# Fitting a nanobody to a helix-turn-helix regulator

How can one binder satisfy a surface where greasy side chains lie among charged and polar ones? Covering the first kind risks cutting the second off from water. That is the problem posed by this site on a helix-turn-helix transcriptional regulator from Eubacteriales.

Target sequence: MQINKLKARMIEQGYTQRRLADSMGITVQTLNSKINGRSVFSLNEAISISKILDIKNPEEIFFTSTSQKCNDMS

Starting nanobody: QVQLVESGGGSVQPGGSLRLSCVVSGYTSSIDALGWFRQVPGKGLEWVSGIVRSDNAAYYADSVKGRFTISQDNAKNTVYLQMNSLKPEDTAMYYCAAIGFGYDDYDDEMYWGKGTQVTVSS

The predicted pose of the binder on its target:
């Protein structure tokens, strides 16, 4: 999972953690745990976030196996 | 309170360069995503560039790729936007914005500066 790409999309789309959590129907504490790597996003959560943030290629953020930012230059 | 103060705007001719600064002050420990936005009067707000401070990852709108560079100096709590090869279409009010990722009092807001004007005209 490329968490910093998610953070970047959040600032791009104007979504705070609280606004995103509210739109997902979860607590901000739950979302914060997932963003900080204490728990993992489910498939349904990845789909929900992708709809909310209008992510065209959610596989680039959520479905990388063990993501490293140096894996791809772009 | 987290405060953002932009500076470095001004008037330049097409092809010129400017460097914008955004100084972040107040309780900043959870502020990890910052970005630059711009607004032309009568039009909506446009995202220009973003940076994630923790890994120094930089992101750009297609309209500015190759011309603008976002960077940071974390010792000064400052994010920069180096704008090269400026075009009249880049004329706008430029705003710095930030999001926190903590779970305490201030991480539920998006913080905005007051803006700095960039004018590119011959």
């Amino acid at each position: 999972m490329q968490i910093n790409k998610l953070k970047a999309r959040m600032i791009e789309q104007g979504y705070t953690q609280r606004r995103l959590a509210d739109s997902m129907g979860i607590t901000v504490q739950t979302l914060n745990s997932k963003i900080n790597g204490r728990s993992v996003f489910s498939l349904n959560e990845a789909i929900s976030i992708s709809k909310i943030l209008d992510i065209k290629n959610p596989e680039e953020i959520f479905f990388t196996s063990t993501s490293q930012k140096c894996n791809d230059m772009s | 309170q987290v405060q953002l103060v932009e500076s470095g705007g001004g008037s330049v001719q097409p092809g010129g360069s400017l460097r914008l600064s955004c100084v972040v002050s107040g309780y900043t420990s959870s502020i990890d995503a910052l970005g630059w936005f711009r607004q032309v009067p009568g039009k909506g707000l446009e995202w220009v560039s973003g940076i994630v401070r923790s890994d120094n990852a930089a992101y750009y709108a297609d309209s500015v790729k190759g011309r603008f560079t976002i960077s940071q100096d974390n010792a000064k709590n400052t994010v920069y936007l180096q704008m090269n090869s400026l075009k009249p279409e880049d004329t706008a009010m430029y705003y710095c914005a930030a999001i926190g990722f903590g779970y305490d009092d201030y991480d539920d807001e998006m913080y905005w500066g007051k803006g700095t004007q960039v004018t590119v005209s011959s």

Numbering is sequential along each chain, not by an antibody scheme. All structures and binding effects here are computed, not measured.

Initially, the binder's A33, F37, I99 and M110 surround the target's I11, while its D32 and D108 form salt bridges with the target's K7 and R18. Every mutation is in the binder, and each design is built on and compared with the best so far, called the working design.

## Design 1: V52Y + F101Y

Is predicted binding weaker or stronger with V52Y + F101Y?

Result: Much weaker. Beforehand, V52 in CDR2 rests against the target's N4, K7 and A8. F101 in CDR3 nestles among the target's K7, M10, Q17 and I35, with a backbone hydrogen bond to N32. The variant has no reliable pose. Either tyrosine could crowd its site.

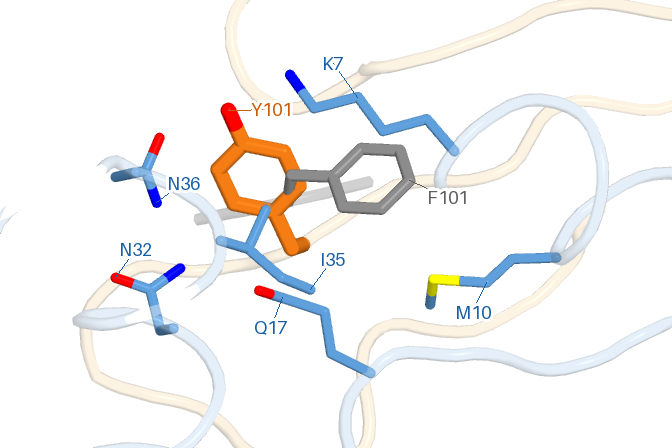
F101Y overlaid on the earlier pose near K7, M10, Q17, N32, I35 and N36, with the old side chain gray, the new orange and target residues blue. Dashes in these pictures mark polar contacts in a single prediction; a bond that most other predictions lack is treated as absent in the text.

## Design 2: D32E + D55E

Is D32E + D55E bad news for predicted binding?

Result: Neither good nor bad. In CDR1, E32 keeps the salt bridge to the target's K7. In CDR2, E55 still touches the target's N4 but loses its hydrogen bond, while the binder's Y59 gains one, perhaps compensating. The pair is not kept.

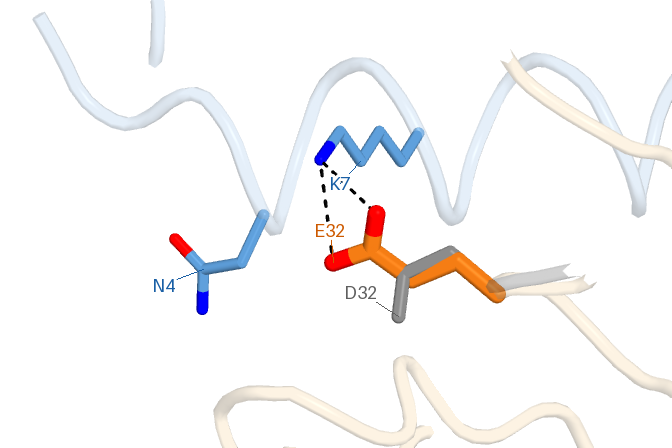
D32E with the target's N4 and K7.

## Design 3: A98M

With A98M, does the modelled binder hold on any differently?

Result: Yes, it loses some hold. Both side chains at this CDR3 position only graze the target's I11, so the contacts leave the loss unexplained. A98 stays.

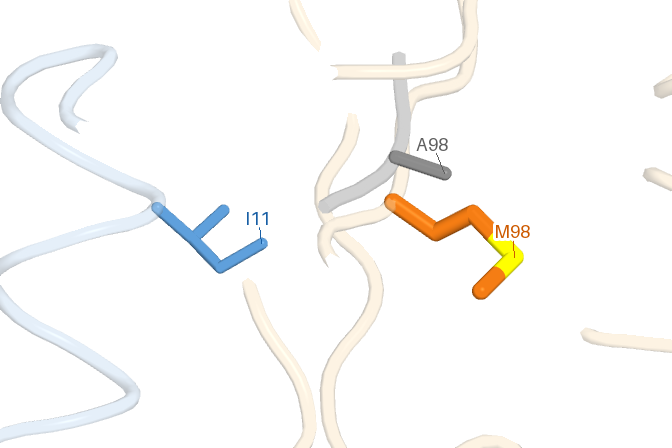
A98M beside the target's I11.

## Design 4: G100R + E109D

Is G100R + E109D tolerated without loss of predicted affinity?

Result: No, the loss is large. In CDR3, G100 and E109 originally just brush the target's Q17 and T16, respectively, and the variant cannot be placed with confidence. Arginine may not fit where glycine does, but the shortened acid could also be responsible.

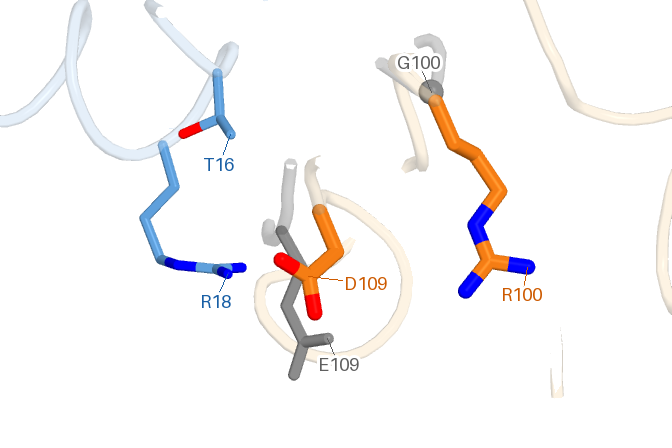
G100R + E109D with the target's T16 and R18.

## Design 5: D108Q

What does D108Q do to the computed strength of the complex?

Result: It strengthens it. D108 in CDR3 lies against the target's R18 and forms a salt bridge, whereas Q108 merely skims the target's T16. These contacts do not explain the gain, though exposed salt bridges often contribute little because water competes for both charges. This becomes the working design.

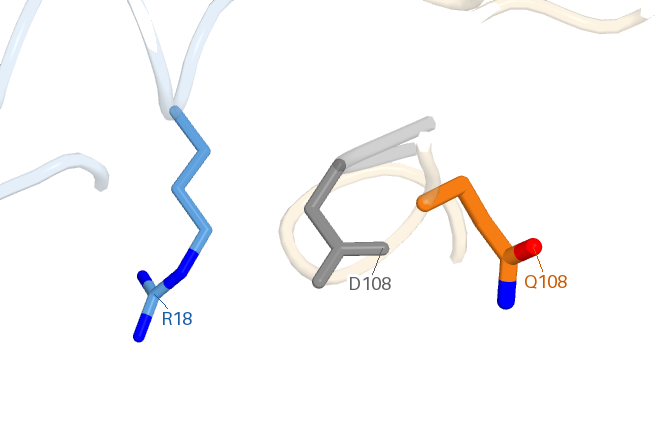
D108Q beside the target's R18.

## Design 6: V52L

Weaker or stronger, by prediction, with V52L?

Result: Far weaker. Valine sits against the target's N4, K7 and A8, and leucine leaves no dependable pose. Since the tyrosine variant also fares poorly, space against this helix is probably tight.

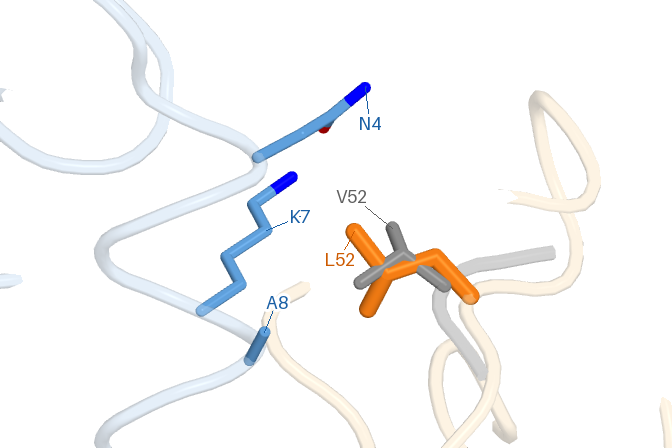
V52L with the target's N4, K7 and A8.

## Design 7: A98R + Y106Q

Does A98R + Y106Q spell trouble for predicted binding?

Result: No, it is good news. R98, like alanine, hardly reaches the target's I11. Q106 in CDR3 gives up tyrosine's contacts with the target's V28, Q29 and N32, including a hydrogen bond to N32.

Elsewhere, the binder's D32 loses its salt bridge to the target's K7. The target's N4 loses contact with V52 and its hydrogen bond with D55, but gains the binder's A57 as a neighbour. The contacts offer no clear reason for the improvement, and neither mutation can be credited alone. Both join D108Q in the working design.

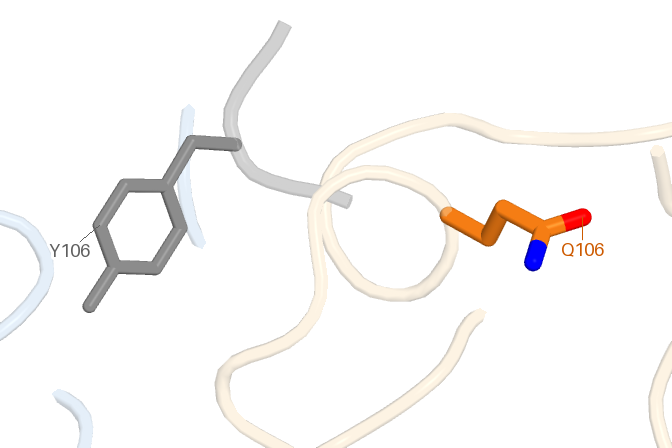
Y106Q, with the old binder overlaid on the new pose and no target residue near enough to draw.

## Design 8: S54G

Does swapping in S54G change the modelled grip?

Result: Not really. S54 in CDR2 only brushes the target's K7 and glycine makes no lasting contact, so there seems little to lose. The binder's Y59 gains contact with the target's N4, but S54 stays.

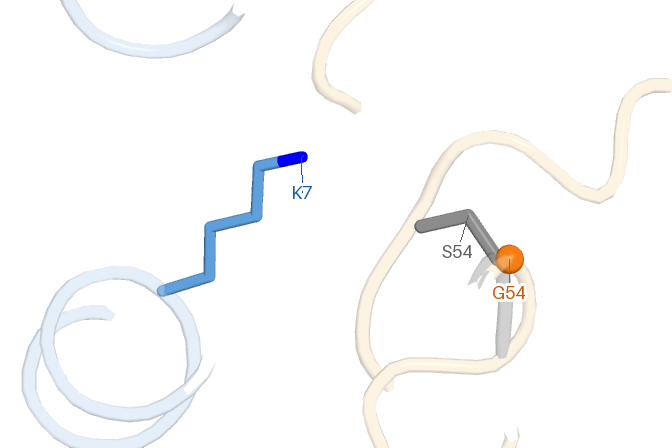
S54G beside the target's K7.

## Design 9: F101K

Is F101K tolerated without loss of predicted affinity?

Result: No, it falls sharply. F101 now lies against the target's K7, M10 and I35, and its backbone hydrogen-bonds to N32 and N36. Lysine yields no reliable pose, plausibly because it brings positive charge into a greasy pocket bordered by another lysine.

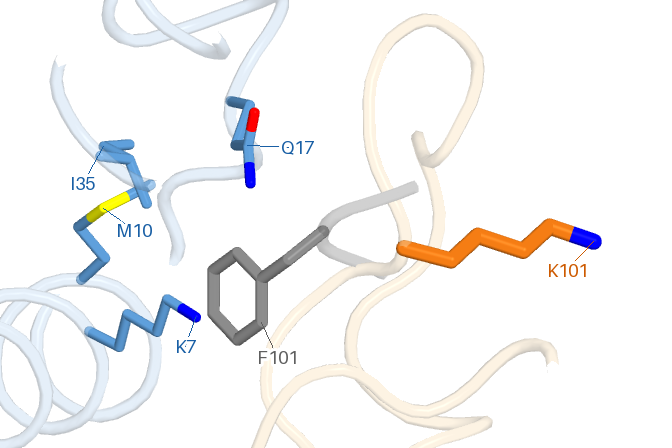
F101K with the target's K7, M10, Q17 and I35.

## Design 10: F101W

What does F101W do to the modelled complex?

Result: It weakens it greatly, leaving the pose uncertain. Tryptophan is aromatic too, but its larger ring system probably cannot fit phenylalanine's space among the target's K7, M10 and I35.

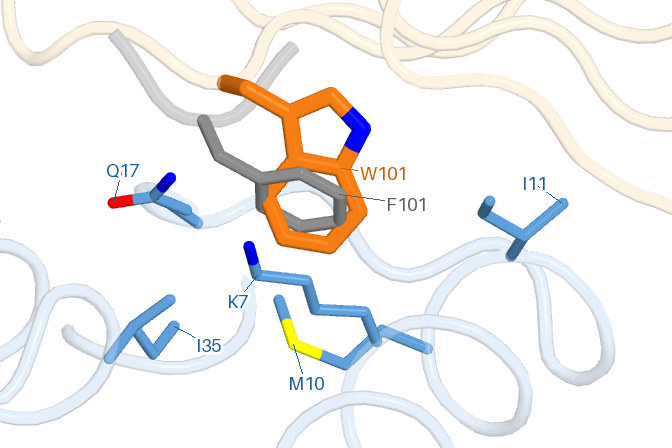
F101W with the target's K7, M10, I11, Q17 and I35.

## Design 11: A57S + Y59D

Is predicted binding weaker or stronger with A57S + Y59D?

Result: Weaker. In CDR2, serine loosens A57's contact with the target's N4. Y59 covers the target's K5 and A8 and hydrogen-bonds to N4, whereas D59 loses all this and puts negative charge near the target's E12. The binder's D55 regains its hydrogen bond to N4, yet lost packing and repulsion likely outweigh it. The pair is dropped.

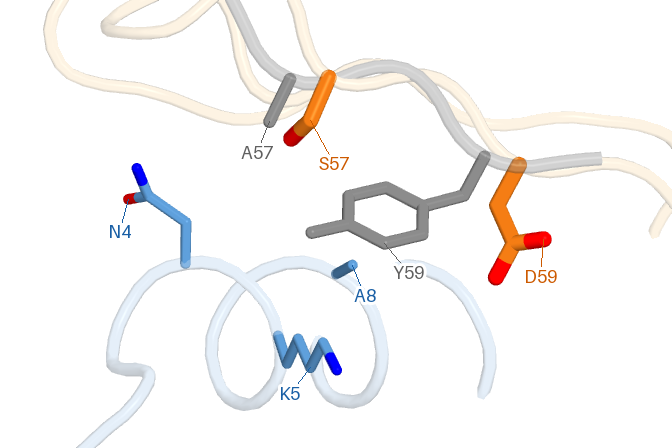
A57S + Y59D with the target's N4, K5 and A8.

## Design 12: F101Q

Is F101Q bad news for predicted binding?

Result: Yes, very bad, and no convincing pose emerges. A flexible, polar amide is presumably a poor substitute for a flat ring against the target's M10 and I35.

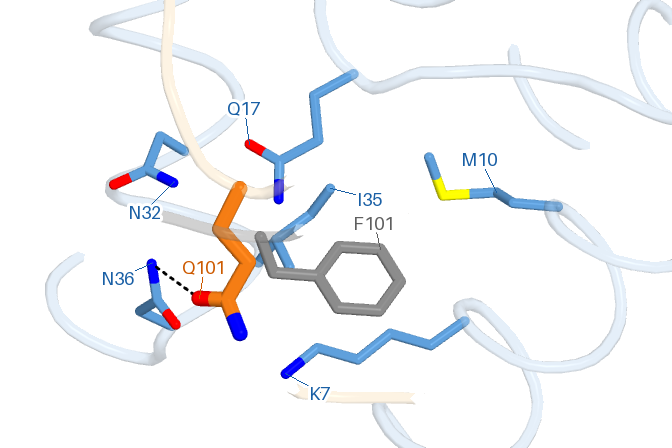
F101Q with the target's K7, M10, Q17, N32, I35 and N36.

## Design 13: F101D

With F101D, does the modelled binder hold on differently?

Result: Yes, far less well, with no trustworthy pose. Aspartate might pair with the target's K7, but it is short and costly to strip of water, and probably leaves the ring's pocket unfilled.

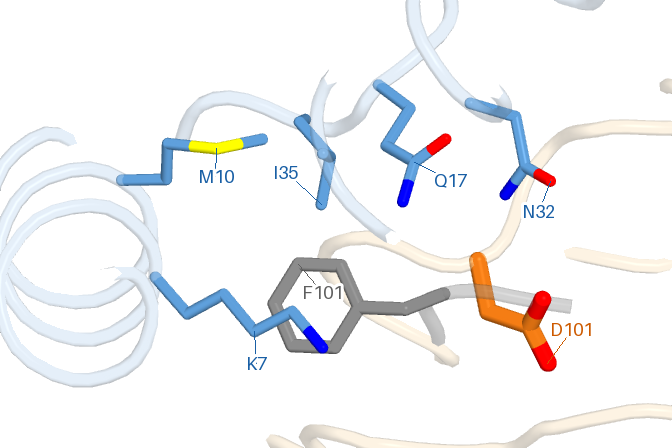
F101D with the target's K7, M10, Q17, N32 and I35.

## Design 14: R98K

Is R98K tolerated without loss of predicted affinity?

Result: No, some is lost. Both residues are positive and only graze the target's I11, so the contacts give no explanation. Arginine's broader hydrogen-bonding group might help support CDR3. R98 stays.

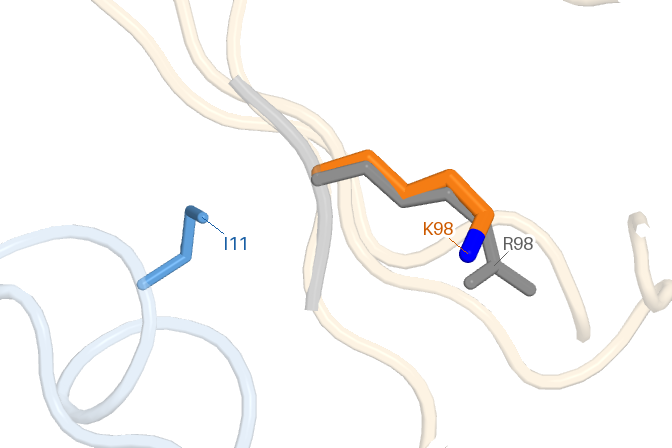
R98K beside the target's I11.

## Design 15: F101L + Q108D

What does F101L + Q108D do to the computed strength of the complex?

Result: It weakens it severely, and the pose is unresolved. Leucine replaces the ring beside the target's M10 and I35, while aspartate replaces a glutamine that now rests on the target's R18. Earlier designs hold a pose with D108, which makes leucine the likelier cause, though it is not tested alone.

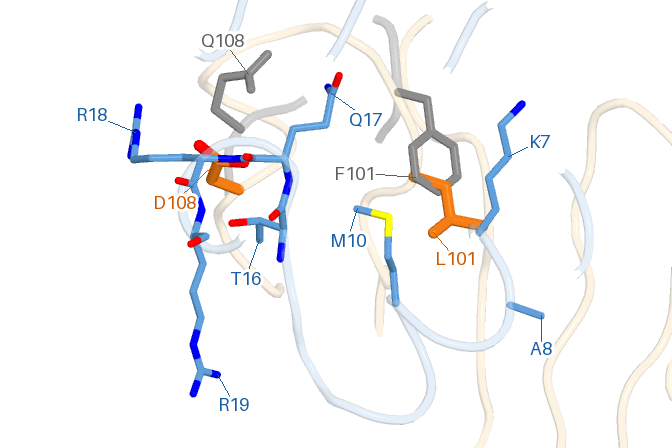
F101L + Q108D overlaid on the earlier pose near the target's K7, M10, T16, Q17 and R18.

## Design 16: E109Q

Weaker or stronger, by prediction, with E109Q?

Result: Neither. E109 now forms a salt bridge with the target's R18, while glutamine makes only glancing contact with T16 and R18. As with D108, a bridge to this arginine seems dispensable. E109 stays.

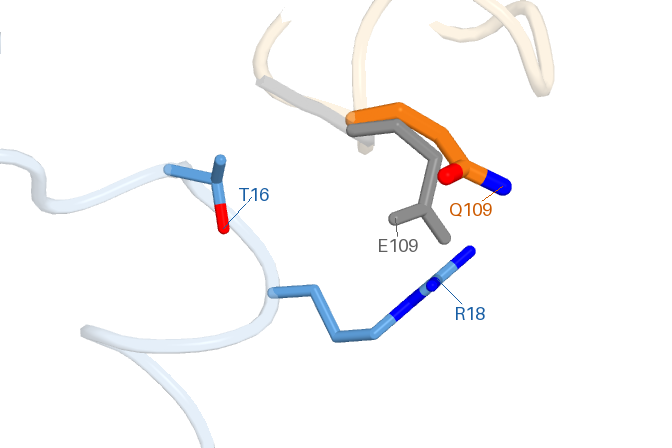
E109Q with the target's T16 and R18.

## Design 17: G102F + Q108F

Does G102F + Q108F spell trouble for predicted binding?

Result: Yes, serious trouble. In CDR3, G102 makes backbone hydrogen bonds to the target's Q17 and N32, and Q108 leans on the target's R18. With both rings added, no credible pose remains. Bulk at 102 may block the backbone's approach, but the two effects cannot be separated.

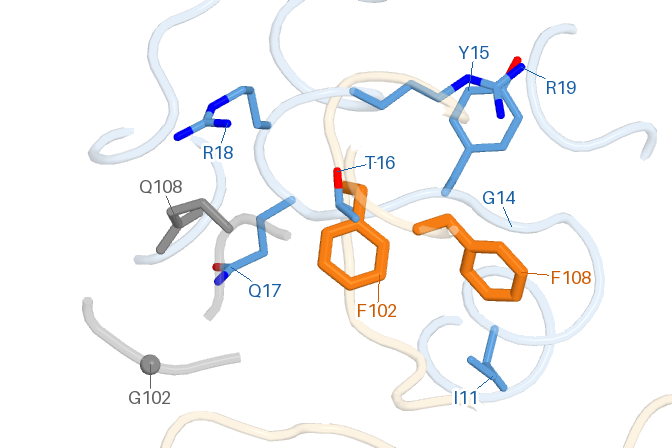
G102F + Q108F overlaid on the earlier pose near the target's I11, T16, Q17 and R18.

## What this target wants from a binder

The best is design 7, carrying A98R + Y106Q + D108Q. It is predicted to bind far better than the start, with a confidently modelled interface.

Final sequence: QVQLVESGGGSVQPGGSLRLSCVVSGYTSSIDALGWFRQVPGKGLEWVSGIVRSDNAAYYADSVKGRFTISQDNAKNTVYLQMNSLKPEDTAMYYCARIGFGYDDQDQEMYWGKGTQVTVSS

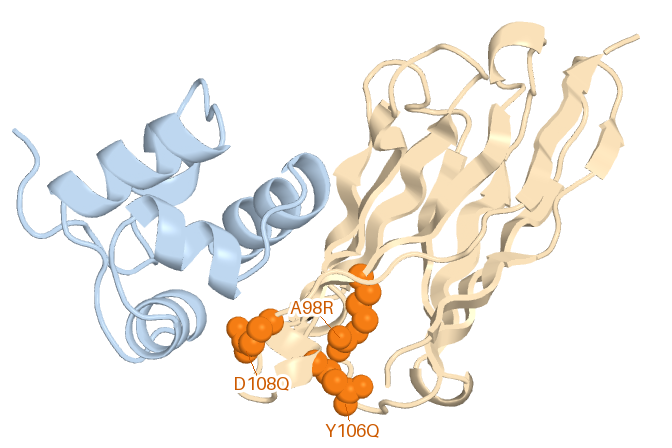
The final complex, with the target pale blue, the binder pale orange and changed side chains as orange spheres.

The predictions favor a close fit by CDR3. The binder's I99 supplies a greasy side chain against the target's M10, I11 and T16, and F101 a phenyl ring against K7, M10 and I35. The backbone of G100, F101 and G102 hydrogen-bonds to the target's Q17, N32 and N36, while the binder's Y103 does so to N32 and R38.

Along the target's first helix, they favor compact V52 and the pairing of A57 with aromatic Y59. At the edges, they prefer arginine to lysine at binder position 98, in a design carrying Q106, and glutamine to aspartate at 108. The salt bridges to the target's K7 and R18 appear optional.

The predictions argue against replacing F101 or enlarging V52. Less certainly, since these mutations come in pairs, they also discourage bulk at G100 or G102 and an acid at 59 near the target's E12.